The target was a phosphopantetheine-binding protein from Gammaproteobacteria.

Target sequence: LAPSSEAATVAPAAEVEAIVESASNDLNPAHVQSTMMEVVADKTGYPAEMLDLAMDMEADLGIDSIKRVEILGTVQDQLPTLPELNPEDLAECRTLGEIVDYMNS

Starting minibinder sequence: NEELSKEEIFEKMIEEVFKFRRALQKIREWYEENLKESDPARARRLYEIALRLEYGLFFRKMKAYLKKLAQ

Predicted complex (target, then binder):
Amino acid sequence: LAPSSEAATVAPAAEVEAIVESASNDLNPAHVQSTMMEVVADKTGYPAEMLDLAMDMEADLGIDSIKRVEILGTVQDQLPTLPELNPEDLAECRTLGEIVDYMNS
Amino acid sequence: NEELSKEEIFEKMIEEVFKFRRALQKIREWYEENLKESDPARARRLYEIALRLEYGLFFRKMKAYLKKLAQ
Repeated sequence: LAPSSEAATVAPAAEVEAIVESASNDLNPAHVQSTMMEVVADKTGYPAEMLDLAMDMEADLGIDSIKRVEILGTVQDQLPTLPELNPEDLAECRTLGEIVDYMNS
Repeated sequence: NEELSKEEIFEKMIEEVFKFRRALQKIREWYEENLKESDPARARRLYEIALRLEYGLFFRKMKAYLKKLAQ
């Protein structure tokens, strides 16, 4: 009458394959770019077809610091696997393309 | 595109100080509005990031102008 049990070892289910599938869009740089451009168009009022990766956020689009952070926060809300915002790294970015590259890094 | 005179560099540095002060005011106003809306914790987090970003941008611009003045 001494039921000692080692059946407490729980093998994790094969959740790895599900994680890979759900993350495929987040790992797609084109999807991050399109999401970014849609949010920029929405937050600035510029038509999406007017936006170009070479555009300077401040000089060409009038995107100041708070608007930049608001835009990126919105992108992260939609793509939660993206890294948290680092203001020191963001300060190195001037163009839409540089921000997209930062988001994909 | 053209090399700036030292007087023009100084004038741009003064201009950056005024832009910086206005940017901080806009960040504060954004924060006050967004605390009323939906997610105060998110508003606070983005506010703090925006402040750090604005300070970083300002100091980088000022250092760049100071380097030009030292030439």

All structures and binding outcomes described here were computed, not measured.

## Variant 1: I49F

Ile49, on the binder's second helix, lay against target Val69, Leu85 and Pro87. With phenylalanine there, the variant ranked better and became the baseline. Phe49 kept all three contacts and added target Leu90, so the larger ring probably filled this hydrophobic patch more completely.

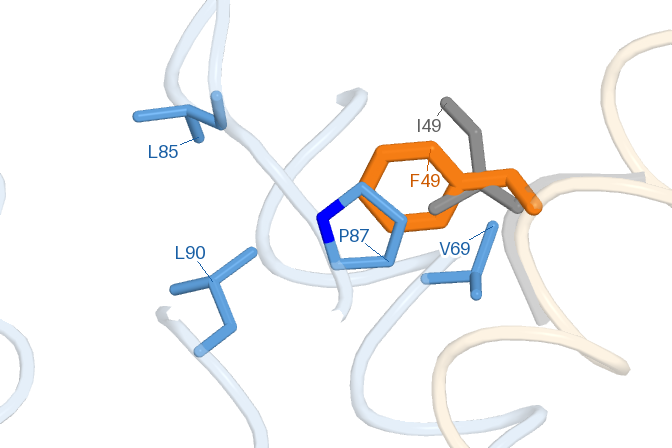
I49F beside target Val69, Leu85, Pro87 and Leu90, with the old side chain gray, the new one orange and target residues blue. In every panel, a dashed line is a polar contact in that particular model; a bond that most other predictions lack is treated as absent in the text.

## Variant 2: W30Y

Trp30, on the binder's first helix, covered target Ile66 and Val69. Tyrosine was inferior by the score, and tryptophan stayed. Tyr30 retained Ile66 and hydrogen-bonded to target Glu70, but lost Val69. The polar contact apparently did not repay the loss of nonpolar coverage.

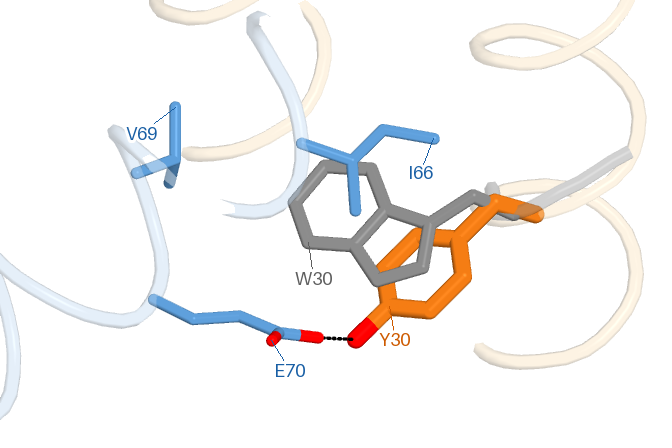
W30Y with target Ile66, Val69 and Glu70.

## Variant 3: R52S and L53I

Binder Arg52 rested on target Pro87 and formed a salt bridge with Glu88, while its neighbor Leu53 touched target Ser65, Arg68, Pro87, Leu90 and Ala91. The double substitution ranked far worse and was dropped. The binder could not be placed reliably on the target. Serine lacks arginine's reach and charge, and isoleucine branches closer to the backbone than leucine, so either change could have been responsible.

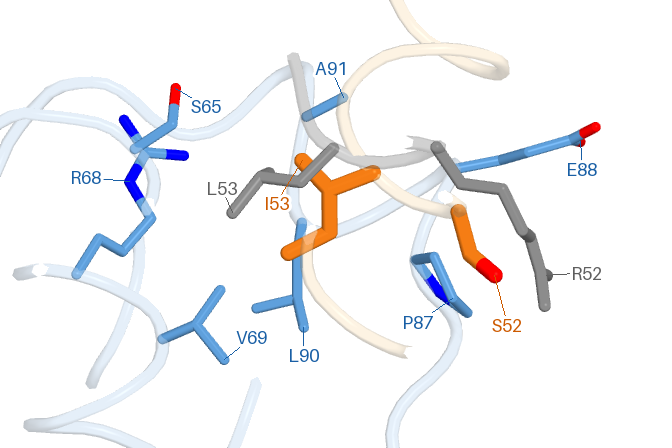
R52S and L53I with target Ser65, Arg68, Val69, Pro87, Glu88, Leu90 and Ala91.

## Variant 4: E54L and L57Q

Binder Glu54 hydrogen-bonded to target Ser65, and Leu57 sat against target Arg68 and Ala91. Changing both gave a far inferior score, leaving the baseline in place. Leu54, whose side chain cannot hydrogen-bond, only grazed Ser65. Gln57 bonded to that serine instead and kept Ala91, but left Arg68. Polar and nonpolar groups had traded places, and either or both may have been poorly matched.

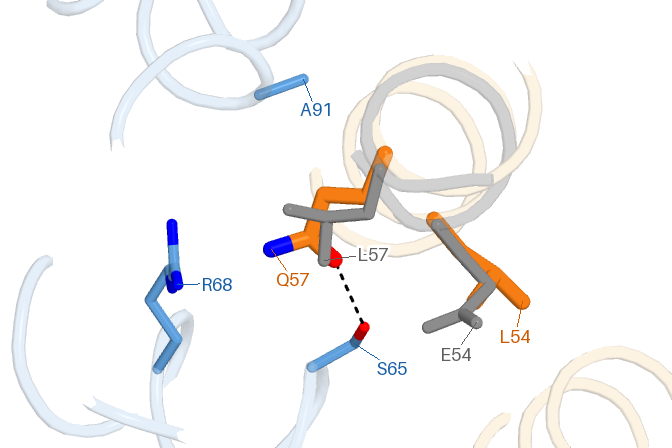
E54L and L57Q with target Ser65, Arg68 and Ala91.

## Variant 5: L53F

Here Leu53, nestled among target Ser65, Arg68, Pro87, Leu90 and Ala91, was changed alone. Phenylalanine ranked far worse and was rejected. No dependable binding arrangement emerged, which suggested that this site fitted leucine closely and could not accommodate a ring.

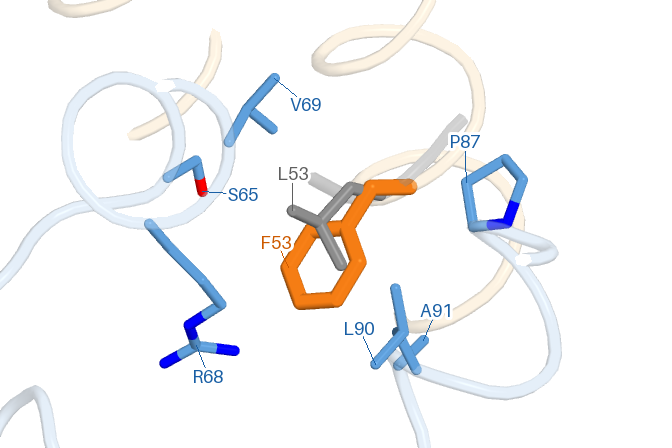
L53F with target Ser65, Arg68, Val69, Pro87, Leu90 and Ala91.

## Variant 6: V17T

Val17, on the binder's first helix, had no lasting contact with the target. Threonine ranked about the same and was not kept. It too stayed clear of the target, which probably explained why adding a hydroxyl mattered so little.

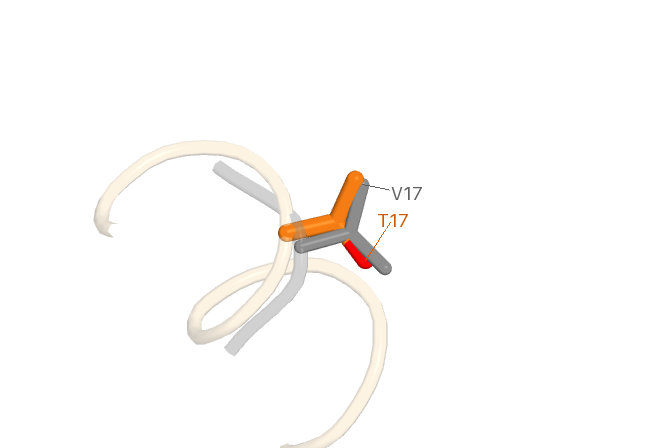
V17T, with no target residue close enough to draw.

## Variant 7: E54D and R60L

Binder Glu54 both bonded to and leaned on target Ser65. Arg60 hydrogen-bonded to the backbone of target Ala91 and lay against Glu92, though near the like charge of Arg68. By the score this variant was far inferior, and the baseline held. Asp54 kept its hydrogen bond without the packing, while Leu60 touched Ala91 and Glu92 but could not bond to the backbone. Both losses may have contributed.

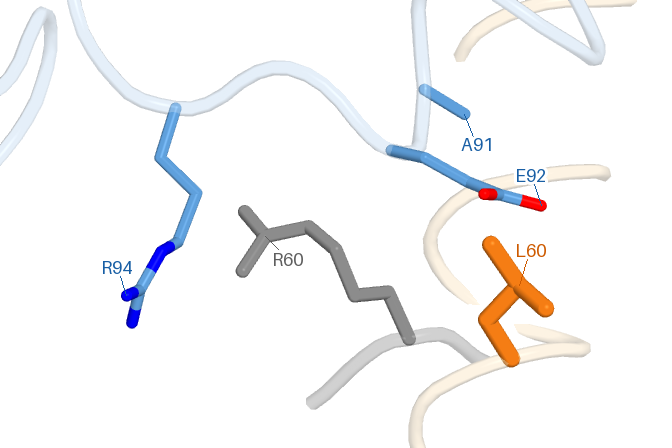
R60L with target Ala91, Glu92 and Arg94.

## Variant 8: R52N and K61N

Two binder salt bridges were involved, from Arg52 to target Glu88 and from Lys61 to target Glu58. With asparagine at both positions, the design ranked far worse and was discarded. Asn52 held only target Pro87, and Asn61 merely brushed target Arg94. Losing charge pairing with the glutamates was a likely cause, though the two effects could not be separated.

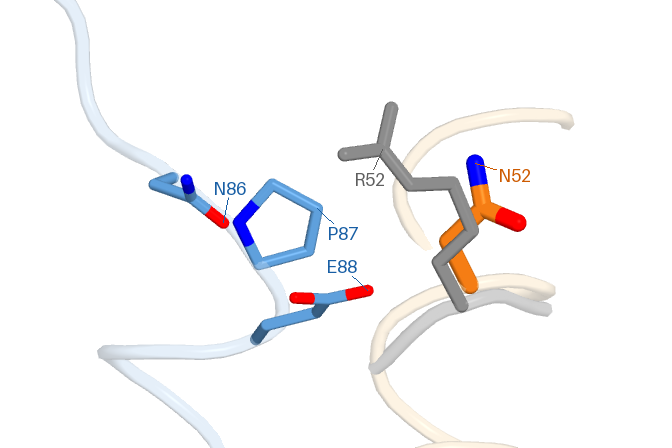
R52N with target Asn86, Pro87 and Glu88.

## Variant 9: L53Q and K61R

In the baseline, Leu53 reached target Leu90 and four surrounding residues, and Lys61 paired with target Glu58. The variant proved far inferior by the score and was set aside. Gln53 hydrogen-bonded to target Arg68 but lost Ser65 and Leu90. Arg61, though still positive, found no steady partner. An amide may have suited the largely nonpolar site poorly, but the lost salt bridge could also have mattered.

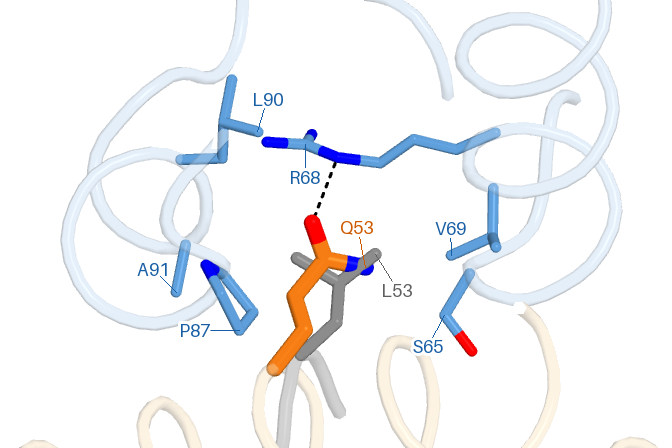
L53Q with target Ser65, Arg68, Val69, Pro87, Leu90 and Ala91.

## Variant 10: F49T

Binder Phe49 spanned target Val69, Leu85, Pro87 and Leu90. Threonine ranked far worse, so phenylalanine remained. Thr49 reached only Val69, and the binder's salt bridge from Lys61 to target Glu58 also disappeared. The order of phenylalanine, then isoleucine, then threonine suggested that this patch rewarded hydrophobic bulk.

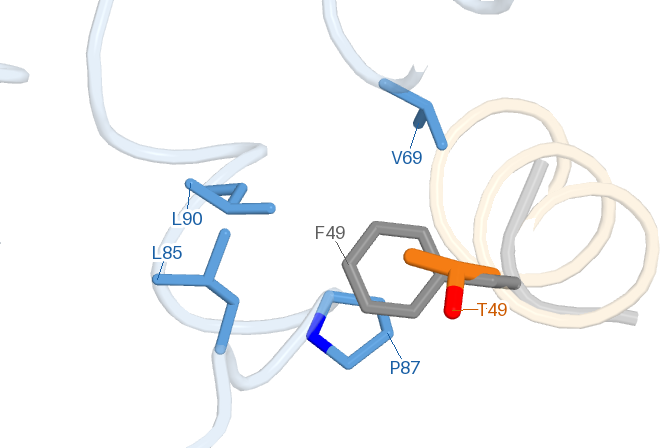
F49T with target Val69, Leu85, Pro87 and Leu90.

## Variant 11: E54D

This substitution shortened binder Glu54, the partner of target Ser65, by one methylene group. The result ranked worse and was not adopted. Asp54 still bonded to and packed against Ser65, but binder Leu53 lost touch with that serine. Glutamate's length may have let both neighbors sit comfortably. The penalty was smaller than in variant 7, implying that R60L had added a cost there.

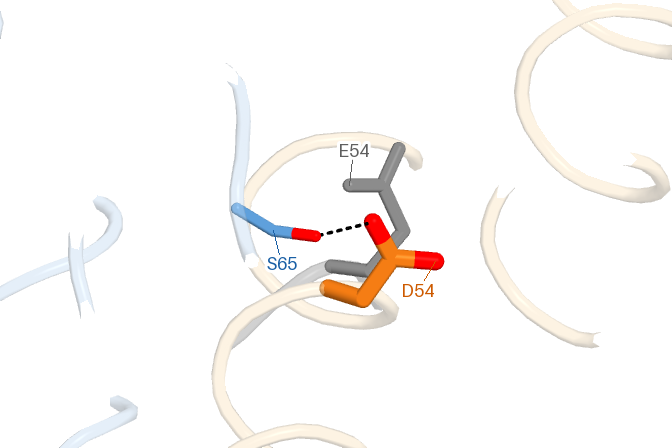
E54D with target Ser65.

## Variant 12: E54D and R60M

Binder Glu54 engaged target Ser65, while Arg60 engaged target Glu92 and the Ala91 backbone. This pairing was far inferior by the score, and neither change was retained. Asp54 kept only its hydrogen bond, and Met60 touched only Glu92. Since E54D alone had cost less, methionine's long, flexible chain seemed a poor replacement for arginine's charged, hydrogen-bonding tip.

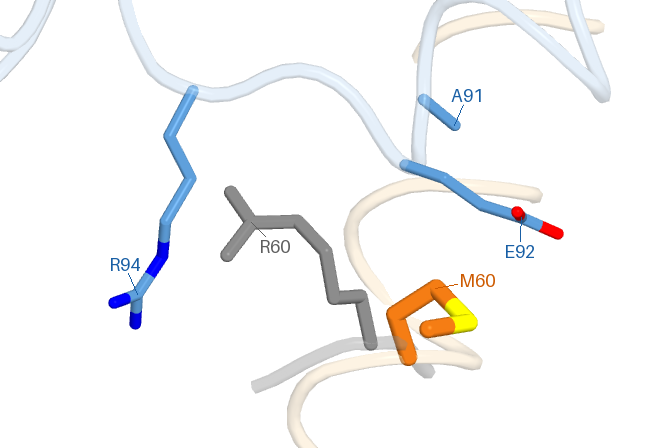
R60M with target Ala91, Glu92 and Arg94.

## Variant 13: L46F and R60A

Binder Leu46 only skimmed target Val69, whereas Arg60 held target Ala91 and Glu92. Together the substitutions ranked far worse and were abandoned. Phe46 settled against target Val69 and Gly73, but Ala60 lost the backbone bond and scarcely reached Glu92. Removing arginine again was a plausible cause, although L46F was never tested alone.

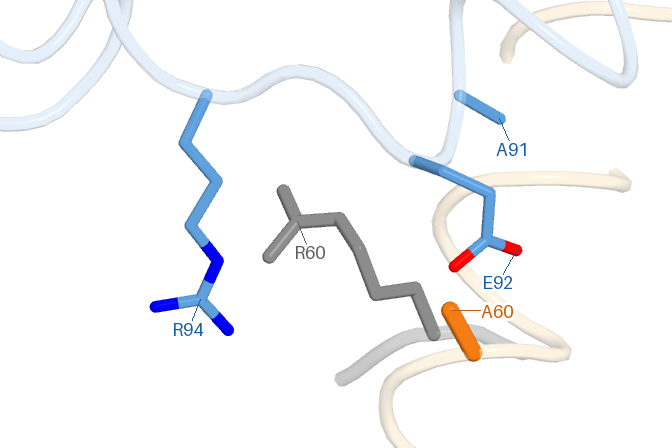
R60A with target Ala91, Glu92 and Arg94.

## Variant 14: R44F and L57I

Arg44, on the binder's second helix, had no regular target partner, and Leu57 lay on target Arg68 and Ala91. The variant was superior by the score, and both substitutions joined I49F in the baseline. Phe44 remained out of contact, Ile57 kept leucine's partners, and binder Phe49 gained target Leu72. A subtle adjustment in helix packing was possible, but the contacts did not show which substitution helped.

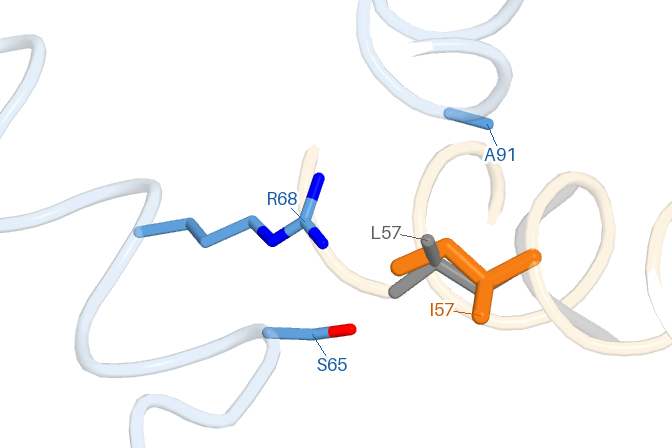
L57I with target Ser65, Arg68 and Ala91.

## Variant 15: K68M

The binder's Lys68, near its C-terminus, made no consistent target contact. Methionine left the ranking essentially unchanged and was not carried forward. Met68 found no partner either. Binder Phe49 lost target Leu72, suggesting that this contact counted for little on its own.

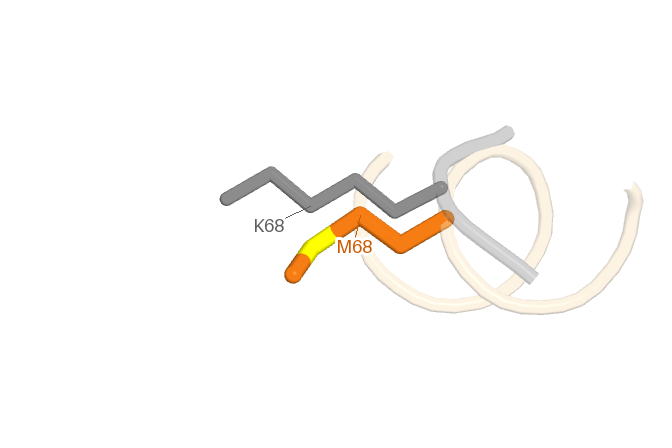
K68M, with no target residue near enough to show.

## Variant 16: E37T and G56A

Glu37, on the binder's first helix, had no stable target contact, and Gly56 lightly touched target Ala91. This variant ranked worse, so the baseline stood. Thr37 stayed off the target, while Ala56 met target Glu88 and binder Arg52 stopped packing against it. The added methyl may have crowded the arginine, though an effect of E37T could not be excluded.

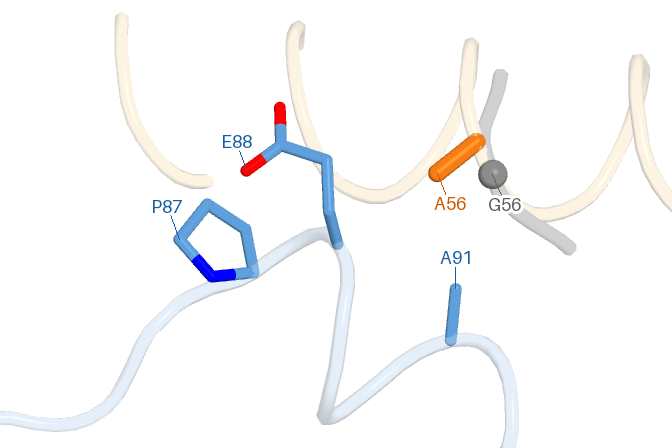
G56A with target Pro87, Glu88 and Ala91.

## Variant 17: E2N and Q25I

Neither Glu2, in the binder's N-terminal loop, nor Gln25, on its first helix, steadily touched the target. The score was comparable to the baseline's, and the pair was left out. Asn2 and Ile25 also formed no lasting contacts, consistent with positions outside the interface.

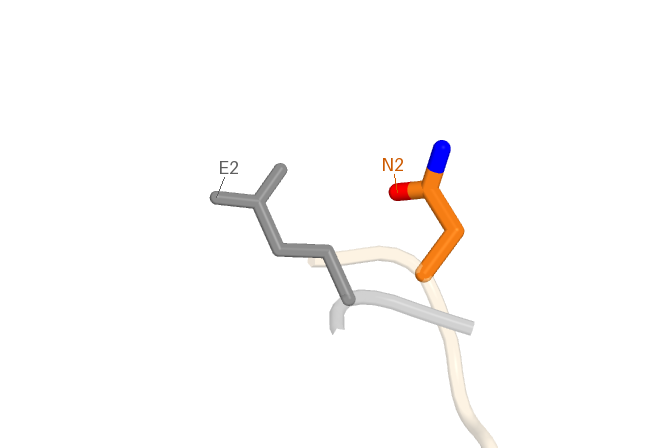
E2N, with no target residue within drawing range.

## The design and its target

The best design was variant 14, carrying R44F, I49F and L57I. It ranked far better than the start, and its interface was predicted with confidence.

Final sequence: NEELSKEEIFEKMIEEVFKFRRALQKIREWYEENLKESDPARAFRLYEFALRLEYGIFFRKMKAYLKKLAQ

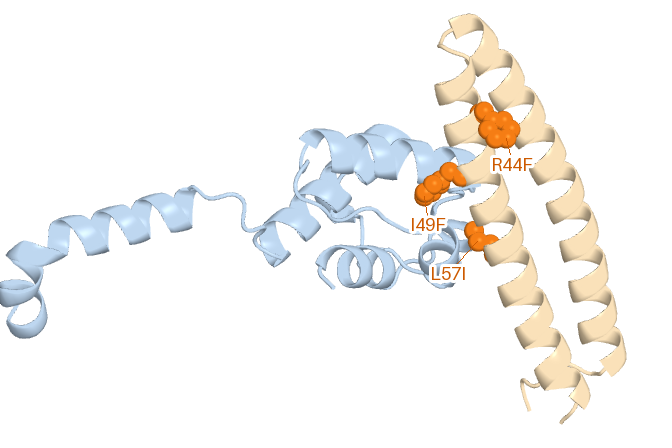
The final complex, with the target pale blue, the binder pale orange and side chains that differ from the start as orange spheres.

The predictions favored a hydrophobic center with a distinct shape at each binder position. Position 49 did best with an aromatic ring over target Val69, Leu72, Pro87 and Leu90. Position 53 preferred leucine against target Leu90 and Ala91, and position 30 preferred tryptophan over target Ile66 and Val69. Ile27 also covered target Ile66, and a branched aliphatic residue at 57 lay on target Arg68 and Ala91.

Around that center, the models favored Glu54 for target Ser65, Arg52 for target Glu88, Arg60 for the target's Ala91 backbone and Lys61 for target Glu58, which binder Lys19 also paired with. Evidence for positions 52, 57, 60 and 61 came only from double substitutions and was less certain.

The predictions argued against a small polar residue at 49, a ring at 53, shortening Glu54 and removing the positive side chains around the center. An extra polar contact was no guarantee of better predicted binding: a salt bridge from binder Arg42 to target Asp77 appeared in many variants that ranked far worse.